Mutating a minibinder against a bacterial histidine phosphatase family protein

The target was a bacterial protein of the histidine phosphatase family, or possibly one domain of it. Its binding site combined a cluster of basic side chains, loops rich in alanine and glycine, and a helix with exposed hydrophobic residues. The binder was a 72-residue minibinder. All structures and binding outcomes described here came from computational prediction, and none was measured.

Target sequence: MAKIYLVRHGKAAAGFDGHHDPGLDTLGQEQAARTAAALAPLGPLPLYSSPLARARETALPLADRWQTRIMIEPRVAEIPSPTTDLTARAEWLRAAMQGRWRDLGPELLAWRDALVASLLELPGDSVIVSHYVAINAAVGVATQDDRMVIFAPDNASVTVLETLRGELHVRALGASADTFVN

Starting binder sequence: MKLKELTIEEAIQKLKDFFPNFIEEVEKEAKYFKENYTKAYQVVDENGKGAKYILKKKDGTKELFAAEELFD

This is the structural model for those sequences.
């Protein structure tokens, strides 16, 4: 049995010219520091991050406190777009988020399977910095709920899962804007 | 490709219209928009449609915002 602390990255700087991987804005940096302070007593634990700048920067304050490396895990990255047309991504996401995983193509189902596998492979209690849809996908598998979006995790919130007998179970959902979940 | 000038309130309403099933997420971003930006410009095609915005900060600098960033 391992506890998995899934962190949604802090508030990112607004996007730009389409070729950029923006990091955290000032609010996001403050969020990351607060979440690091809350998680620090649990560790040091293995610390993983999506390869995206906003996730890596969210992990930094905790890595500094624990004096540990941030291990990059590509399988917890942002959900890939099935289109290369950047102008179409928002419209695709709008439609997909209202639906169920079973209605998506085999490539996105494989993406979700790889995400879940990355969590089940963890050697023990771990912290993982990831993204809105990835966290929803993990919770969905853990609760046998096939909706793409089940809840709205706040930036830098912590969702707690557990591994047991090769399965995921939810212990706590990340806080929404007006609510803290223990 | 053209720019349609919007107030911040108009940009927020366009995001709500674009994501009608995710109003809570849009409202979180709306609070941030009102606190940090003074003007918006929607990037539109020949039909007046688009999901990208240029947001003008109080110091005059501009940032590109894609609507899907609400769910990153």
């Amino acid at each position: 049995m391992a506890k998995i602390y899934l962190v949604r990255h802090g508030k990112a700087a607004a996007g730009f010219d389409g070729h950029h991987d923006p990091g955290l804005d000032t609010l996001g940096q403050e969020q990351a520091a607060r979440t690091a302070a809350a998680l620090a007593p649990l560790g040091p634990l293995p610390l993983y991050s999506s390869p995206l700048a906003r996730a890596r920067e969210t992990a930094l304050p905790l890595a500094d406190r624990w004096q540990t490396r941030i291990m990059i895990e590509p399988r917890v990255a942002e959900i890939p777009s099935p289109t290369t047309d950047l102008t179409a991504r928002a419209e695709w996401l709008r439609a997909a988020m209202q639906g169920r995983w079973r209605d998506l193509g085999p490539e996105l189902l494989a993406w979700r399977d790889a995400l879940v596998a990355s969590l089940l492979e963890l050697p023990g209690d771990s912290v993982i910095v990831s993204h809105y849809v990835a966290i929803n996908a993990a919770v969905g598998v853990a609760t046998q709920d096939d909706r793409m979006v089940i809840f709205a995790p706040d930036n830098a919130s912590v969702t707690v899962l557990e591994t047991l007998r090769g399965e995921l179970h939810v212990r706590a959902l990340g806080a929404s804007a007006d609510t803290f979940v223990n | 490709m053209k720019l349609k000038e919007l107030t911040i309130e108009e940009a927020i309403q366009k995001l709500k219209d674009f994501f009608p099933n995710f109003i809570e997420e849009v409202e979180k971003e709306a609070k941030y928009f009102k606190e940090n930006y003074t003007k918006a410009y929607q990037v539109v095609d020949e039909n007046g449609k688009g999901a990208k915005y240029i947001l003008k900060k109080k110091d005059g600098t501009k940032e590109l915002f894609a609507a899907e960033e609400l769910f990153d």

In the starting model, binder residues Phe18, Phe19, Phe22 and Phe71 lay against the target helix bearing Ala90, Leu93, Arg94 and Met97. The binder's last residue, Asp72, reached target Arg8, His9 and Arg54, while its second helix met target Lys11, Tyr132 and Asp154. Each round mutated the best design so far, called the incumbent, and was judged against it.

Round 1. F18K and F19Y were made together. Phe18, in the binder's first helix, had touched target Ala90, Glu91 and Arg94, and Phe19, in the following loop, had touched Arg94 and Met97. Predicted affinity for the variant went down sharply. The model could not place this binder reliably, so its contacts were unknown. Adding a charge and a hydroxyl may have spoiled a nonpolar patch, but neither mutation could be blamed individually.

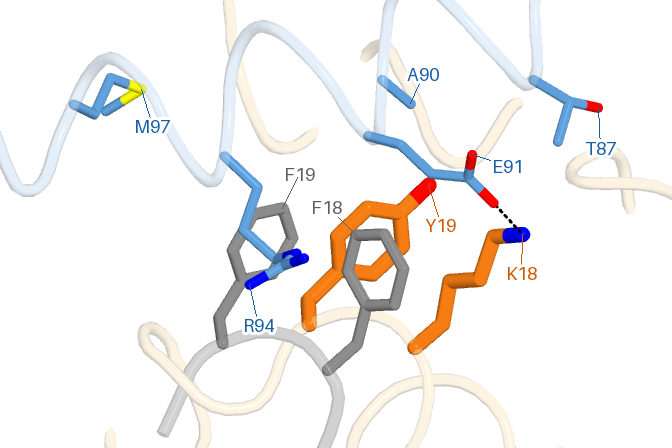
F18K and F19Y near target Ala90, Glu91, Arg94 and Met97, with old side chains in gray, new ones in orange and target residues in blue. The close-ups each come from a single predicted structure, whose polar contacts are dashed; the description keeps to bonds found in a majority of the models.

Round 2. F22M changed a binder loop residue that had rested on target Met97, Gln98 and Val149. With F22M, modelled binding came out much weaker than for the incumbent. Met22 reached only Val149, and among other shifts, binder Glu25 lost its hydrogen bond to target Tyr132. A slim, flexible chain probably could not cover the surface that the ring had spanned.

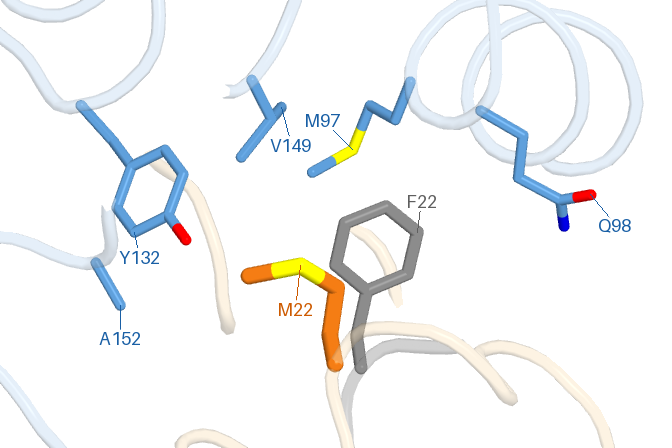
F22M with target Met97, Gln98, Tyr132 and Val149.

Round 3. N21D put a charge on a binder loop residue that had touched and hydrogen-bonded to target Gln98. Computed binding strength seemed level with the incumbent, and the mutation was not kept. Asp21 met Gln98 in the same way, plausibly because aspartate matches asparagine in size and can also accept a hydrogen bond.

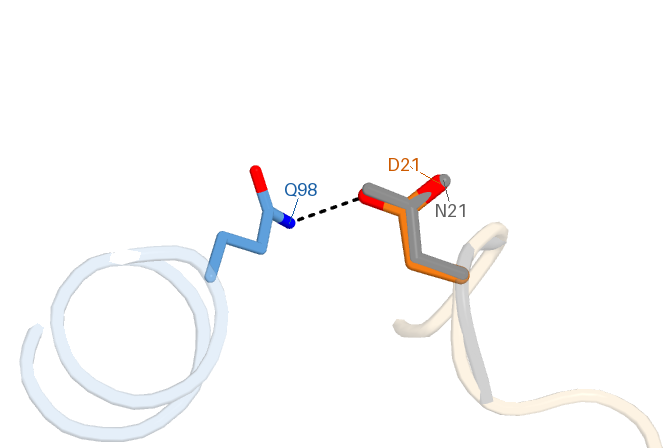
N21D beside target Gln98.

Round 4. E68D shortened an acidic side chain in the binder's third helix, where Glu68 had lain against target Arg89 and Ala90. Predicted affinity for the target improved, and the variant became the incumbent. Asp68 kept those contacts, reached target Leu93 and formed a salt bridge with Arg89, while binder Ala51 came against target Thr87. The shorter chain may have held its charge in a better position, although the same bridge had appeared with Glu68 in rounds 2 and 3 without an overall gain.

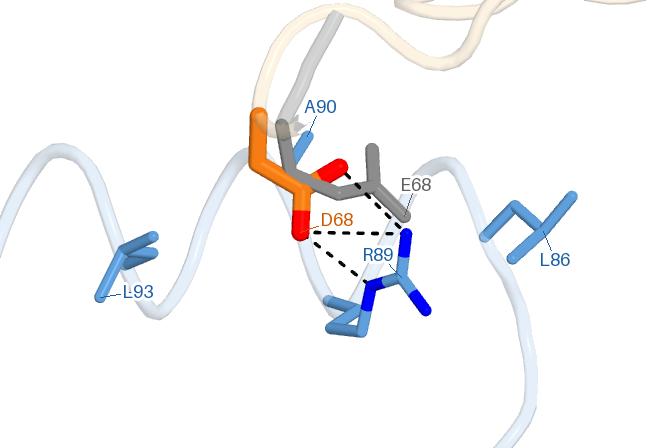
E68D with target Leu86, Arg89, Ala90 and Leu93.

Round 5. E63L placed a hydrophobic residue in the binder's fourth strand, where Glu63 had touched target Ala14. After E63L, the binder was predicted to bind far more loosely. Leu63 still touched Ala14, so the local contacts did not explain the drop. Farther away, binder Asp72 lost its salt bridge to target Arg8 and its side-chain contacts with His9, suggesting a shift in how the binder sat.

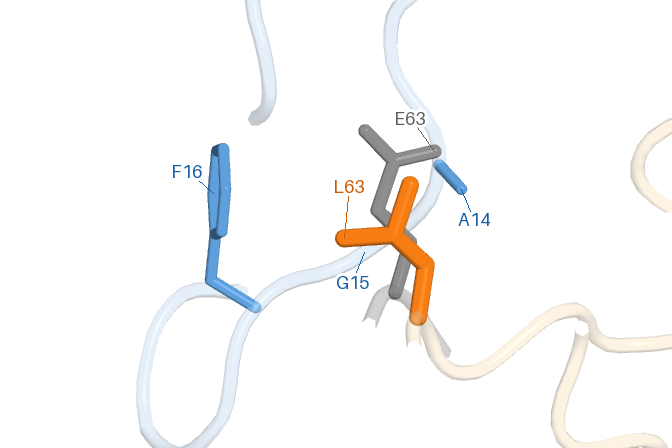
E63L beside target Ala14, Gly15 and Phe16.

Round 6. N21D was tried again, now alongside Asp68, with binder Asn21 still hydrogen-bonded to target Gln98. Predicted affinity stayed about the same, and the incumbent remained. Asp21 again preserved the bond, suggesting that charge mattered little here.

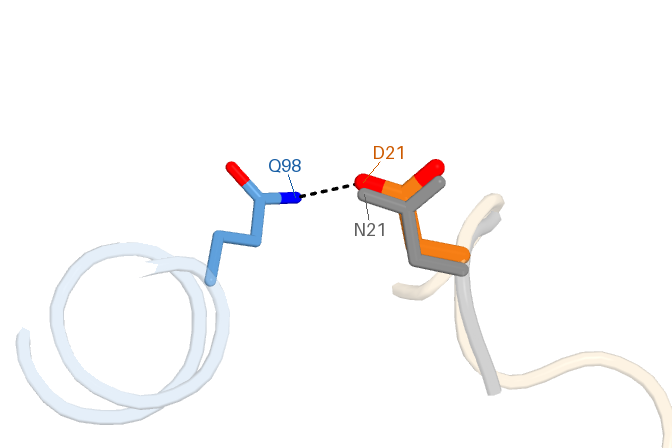
N21D with target Gln98.

Round 7. A51Y enlarged a small binder loop residue that had sat against target Thr87. With A51Y, computed binding came out far weaker than for the incumbent. Tyr51 touched target Thr87 and Ala90 and hydrogen-bonded to the Leu86 backbone. However, binder Tyr32 lost its hydrogen bond to target Asp25, and binder Asp68 left Ala90. The bulky ring may have made its new contacts at the expense of the wider fit.

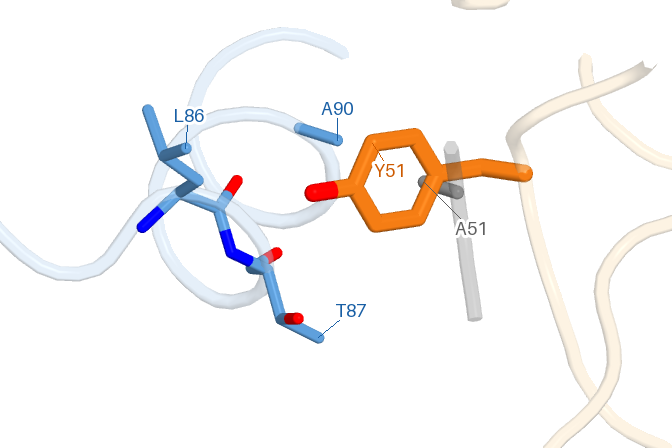
A51Y with target Leu86, Thr87 and Ala90.

Round 8. E63I was paired with F71I. Binder Glu63 had touched target Ala14, and Phe71, in the binder's third helix, had nestled against target Met97 and Tyr132. Modelled binding strength seemed much lower than for the incumbent, and no dependable bound arrangement emerged. Removing the ring might have left a gap, but a hydrophobic residue at position 63 had already been costly alone, so the part played by F71I remained unknown.

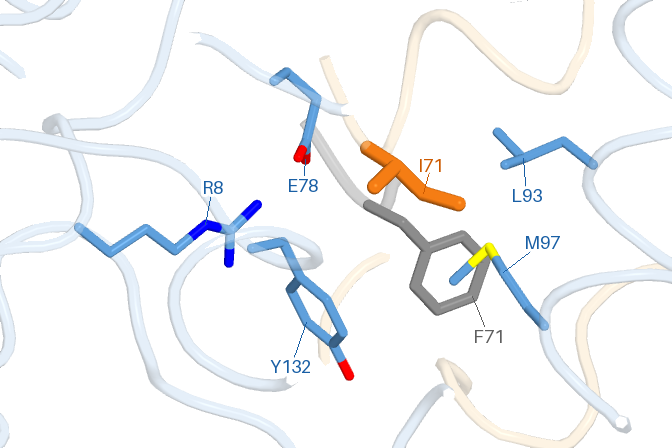
F71I with target Leu93, Met97 and Tyr132.

Round 9. K52E reversed a charge in the binder's third strand, where Lys52 had leaned on target Leu86. Expected affinity for the target improved, and K52E joined E68D in the incumbent. Glu52 stayed against Leu86 and added a hydrogen bond to target Thr87, whose hydroxyl suits a carboxylate partner. That bond may have outweighed any repulsion from nearby target Asp85.

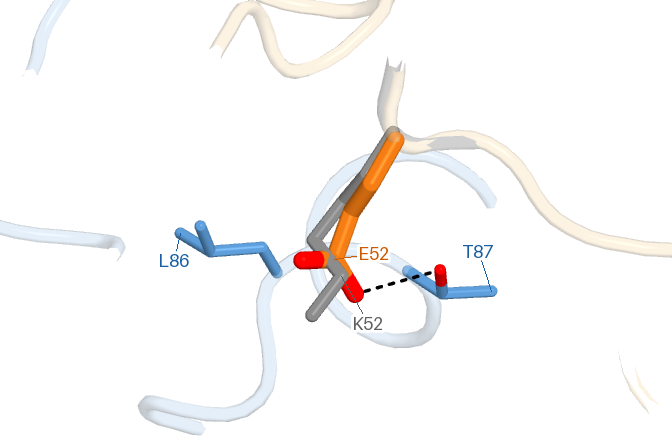
K52E beside target Leu86 and Thr87.

Round 10. E52G and L64I were introduced together. Binder Glu52 had engaged target Leu86 and Thr87, while Leu64, in the binder's fourth strand, had touched target Phe16 and shared a backbone hydrogen bond with Gly15. After these mutations, the binder was expected to bind much more loosely. Its position was too uncertain to assign contacts. Glycine can destabilize a strand, and isoleucine branches closer to the backbone than leucine, so either could have contributed.

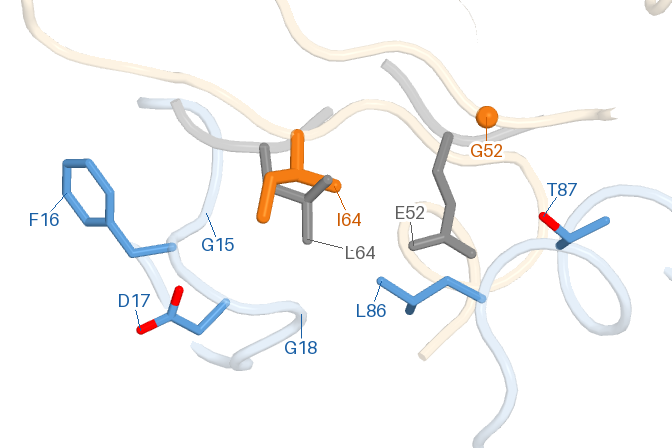
L64I and E52G, laid onto the earlier design's pose, near target Gly15, Phe16, Leu86 and Thr87.

Round 11. L64Y was combined with D72S. Binder Leu64 had met target Gly15 and Phe16, and binder Asp72 had formed salt bridges with target Arg8 and Arg54 and a hydrogen bond with His9. Predicted affinity stayed about the same, and neither mutation was kept. Tyr64 added contact with target Leu86. Ser72 lost the salt bridges but retained the His9 bond and its backbone hydrogen bonds to target Arg8, His9 and Tyr132. Either the bridges contributed little or the tyrosine made up for them.

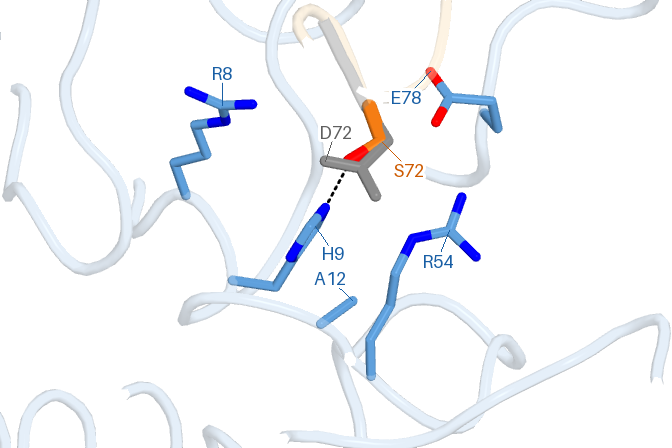
D72S with target Arg8, His9, Arg54 and Glu78.

Round 12. L64Y was made alone, at the binder position adjoining target Gly15 and Phe16. With L64Y, modelled binding came out about equal to the incumbent, which stayed in place. Tyr64 kept the backbone bond to Gly15 and touched target Phe16, Asp17 and Leu86. Since the tyrosine brought no clear gain, D72S had probably been close to neutral in the previous round.

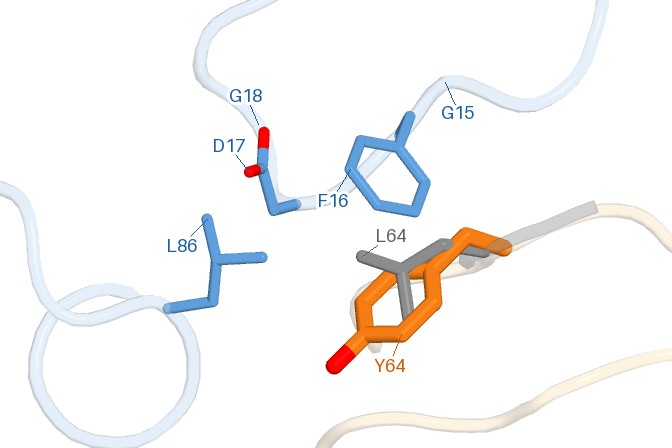
L64Y with target Gly15, Phe16, Asp17 and Leu86.

Round 13. E52Y replaced the binder glutamate that had touched target Leu86 and bonded to Thr87, close to Asp85. Computed binding strength seemed lower than for the incumbent. Tyr52 kept the Leu86 contact and removed the pairing of like charges, but it lost the hydrogen bond. This supported the inference that bonding to Thr87 mattered more than avoiding Asp85.

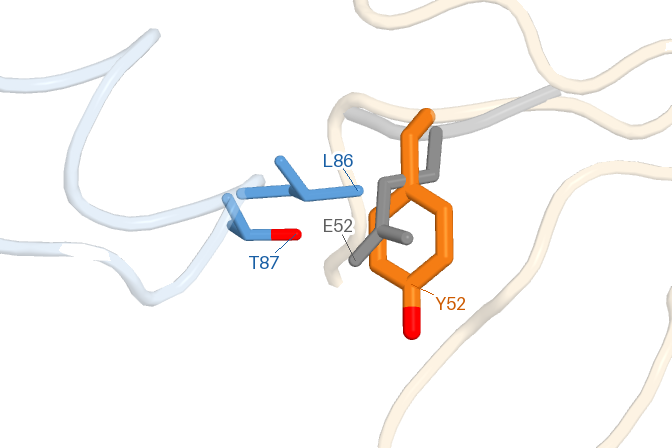
E52Y beside target Leu86 and Thr87.

Round 14. E52I was made with D68E. Binder Glu52 had contacted target Leu86 and Thr87, and binder Asp68 had bridged to target Arg89 while touching Ala90 and Leu93. Predicted affinity for the target worsened greatly, and the model gave no trustworthy complex. Both earlier gains had been removed at once, which probably contributed, though their shares could not be separated.

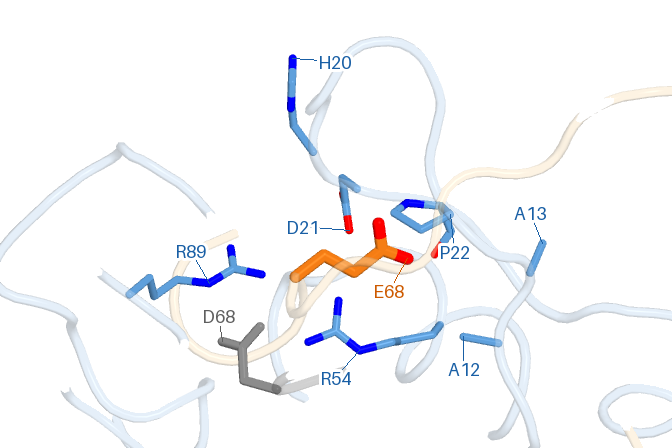
D68E, laid onto the earlier design's pose, with target Ala13, His20, Arg54 and Arg89.

Round 15. N21H brought a ring to the binder position that had hydrogen-bonded to target Gln98. After N21H, the binder was predicted to bind much as before, and the incumbent was retained. His21 kept the bond and rested against Gln98. As with aspartate, a polar partner for that glutamine appeared sufficient.

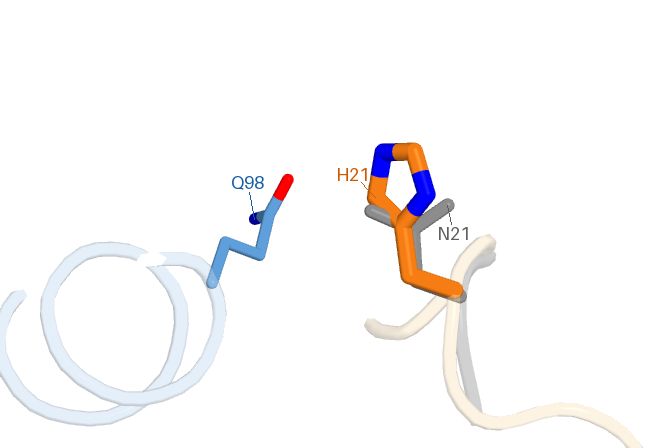
N21H beside target Gln98.

Round 16. E63M put an unbranched nonpolar chain where binder Glu63 had touched target Ala14. Predicted affinity went down steeply. Met63 still met Ala14, while binder Asp72 no longer lay as snugly against target His9, a change tolerated in round 11. The contacts therefore offered no clear explanation. Since leucine had fared similarly, the glutamate's charge or polarity may have been what mattered.

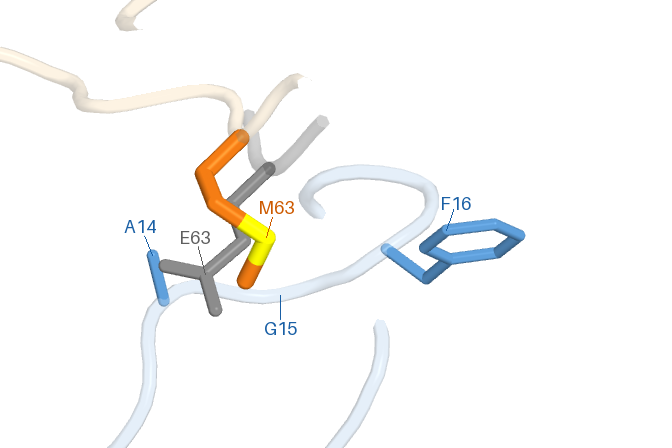
E63M beside target Ala14, Gly15 and Phe16.

Round 17. F19W was paired with D72S. In the incumbent, Phe19 had touched only target Arg94, and binder Asp72 had engaged target Arg8, His9, Arg54 and Tyr132. With both mutations, modelled binding came out stronger, and the variant became the incumbent. Trp19 spread across target Leu93, Arg94 and Met97. Ser72 gave up the salt bridges, kept the hydrogen bonds and touched target Phe16, while binder Glu69 gained contacts with target Ala14 and Gly15. Wider coverage by the larger ring was a plausible reason, given that D72S had looked neutral earlier, but F19W was never tested alone and the gain belonged to the pair.

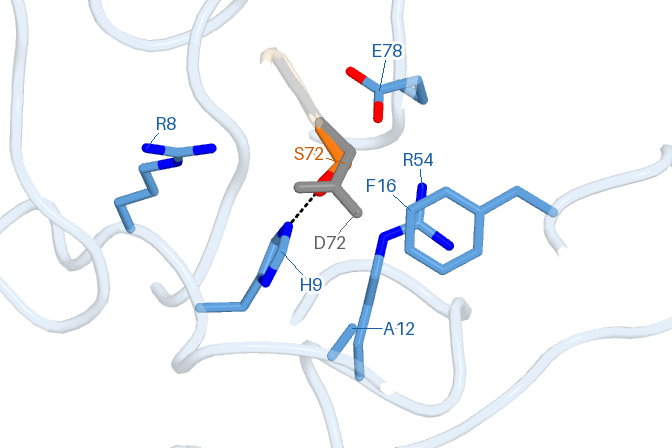
D72S with target Arg8, His9, Phe16 and Arg54.

The best design overall carried F19W, K52E, E68D and D72S. It had a confidently modelled interface and was predicted to bind far better than the starting design.

Final binder sequence: MKLKELTIEEAIQKLKDFWPNFIEEVEKEAKYFKENYTKAYQVVDENGKGAEYILKKKDGTKELFAADELFS

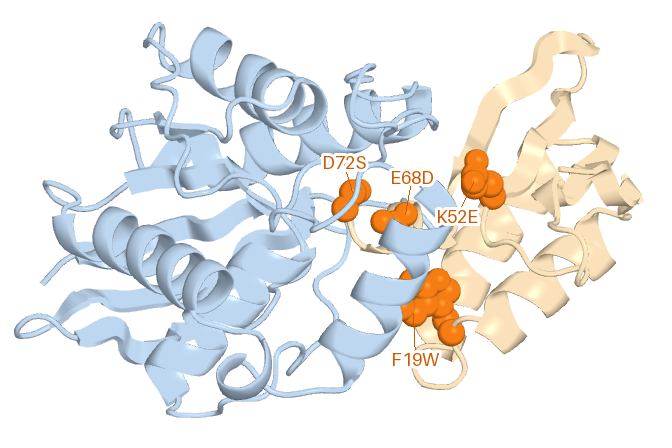
The whole final complex, with the target in pale blue, the binder in pale orange and the side chains that differ from the start as orange spheres.

For this target, the predictions favored aromatic binder residues along the helix from Ala90 to Met97: phenylalanine at 18, 22 and 71, and tryptophan at 19 when paired with Ser72. Of these, only Phe22 was tested by a single mutation. Near the start of that target helix, they favored aspartate at binder position 68 facing Arg89, glutamate at 52 bonding to Thr87, and a small residue at 51.

At binder position 72, hydrogen bonds to target Arg8, His9 and Tyr132 persisted with either residue, and side-chain charge appeared dispensable. Binder position 21 accepted other polar residues, and 64 accepted tyrosine with its backbone bond intact. Binder Glu25, Lys28, Glu29 and Tyr32 supplied further polar contacts but were never varied. The changes that the predictions most clearly disfavored were a hydrophobic replacement for Glu63, methionine in place of the ring at 22, and tyrosine at either 51 or 52.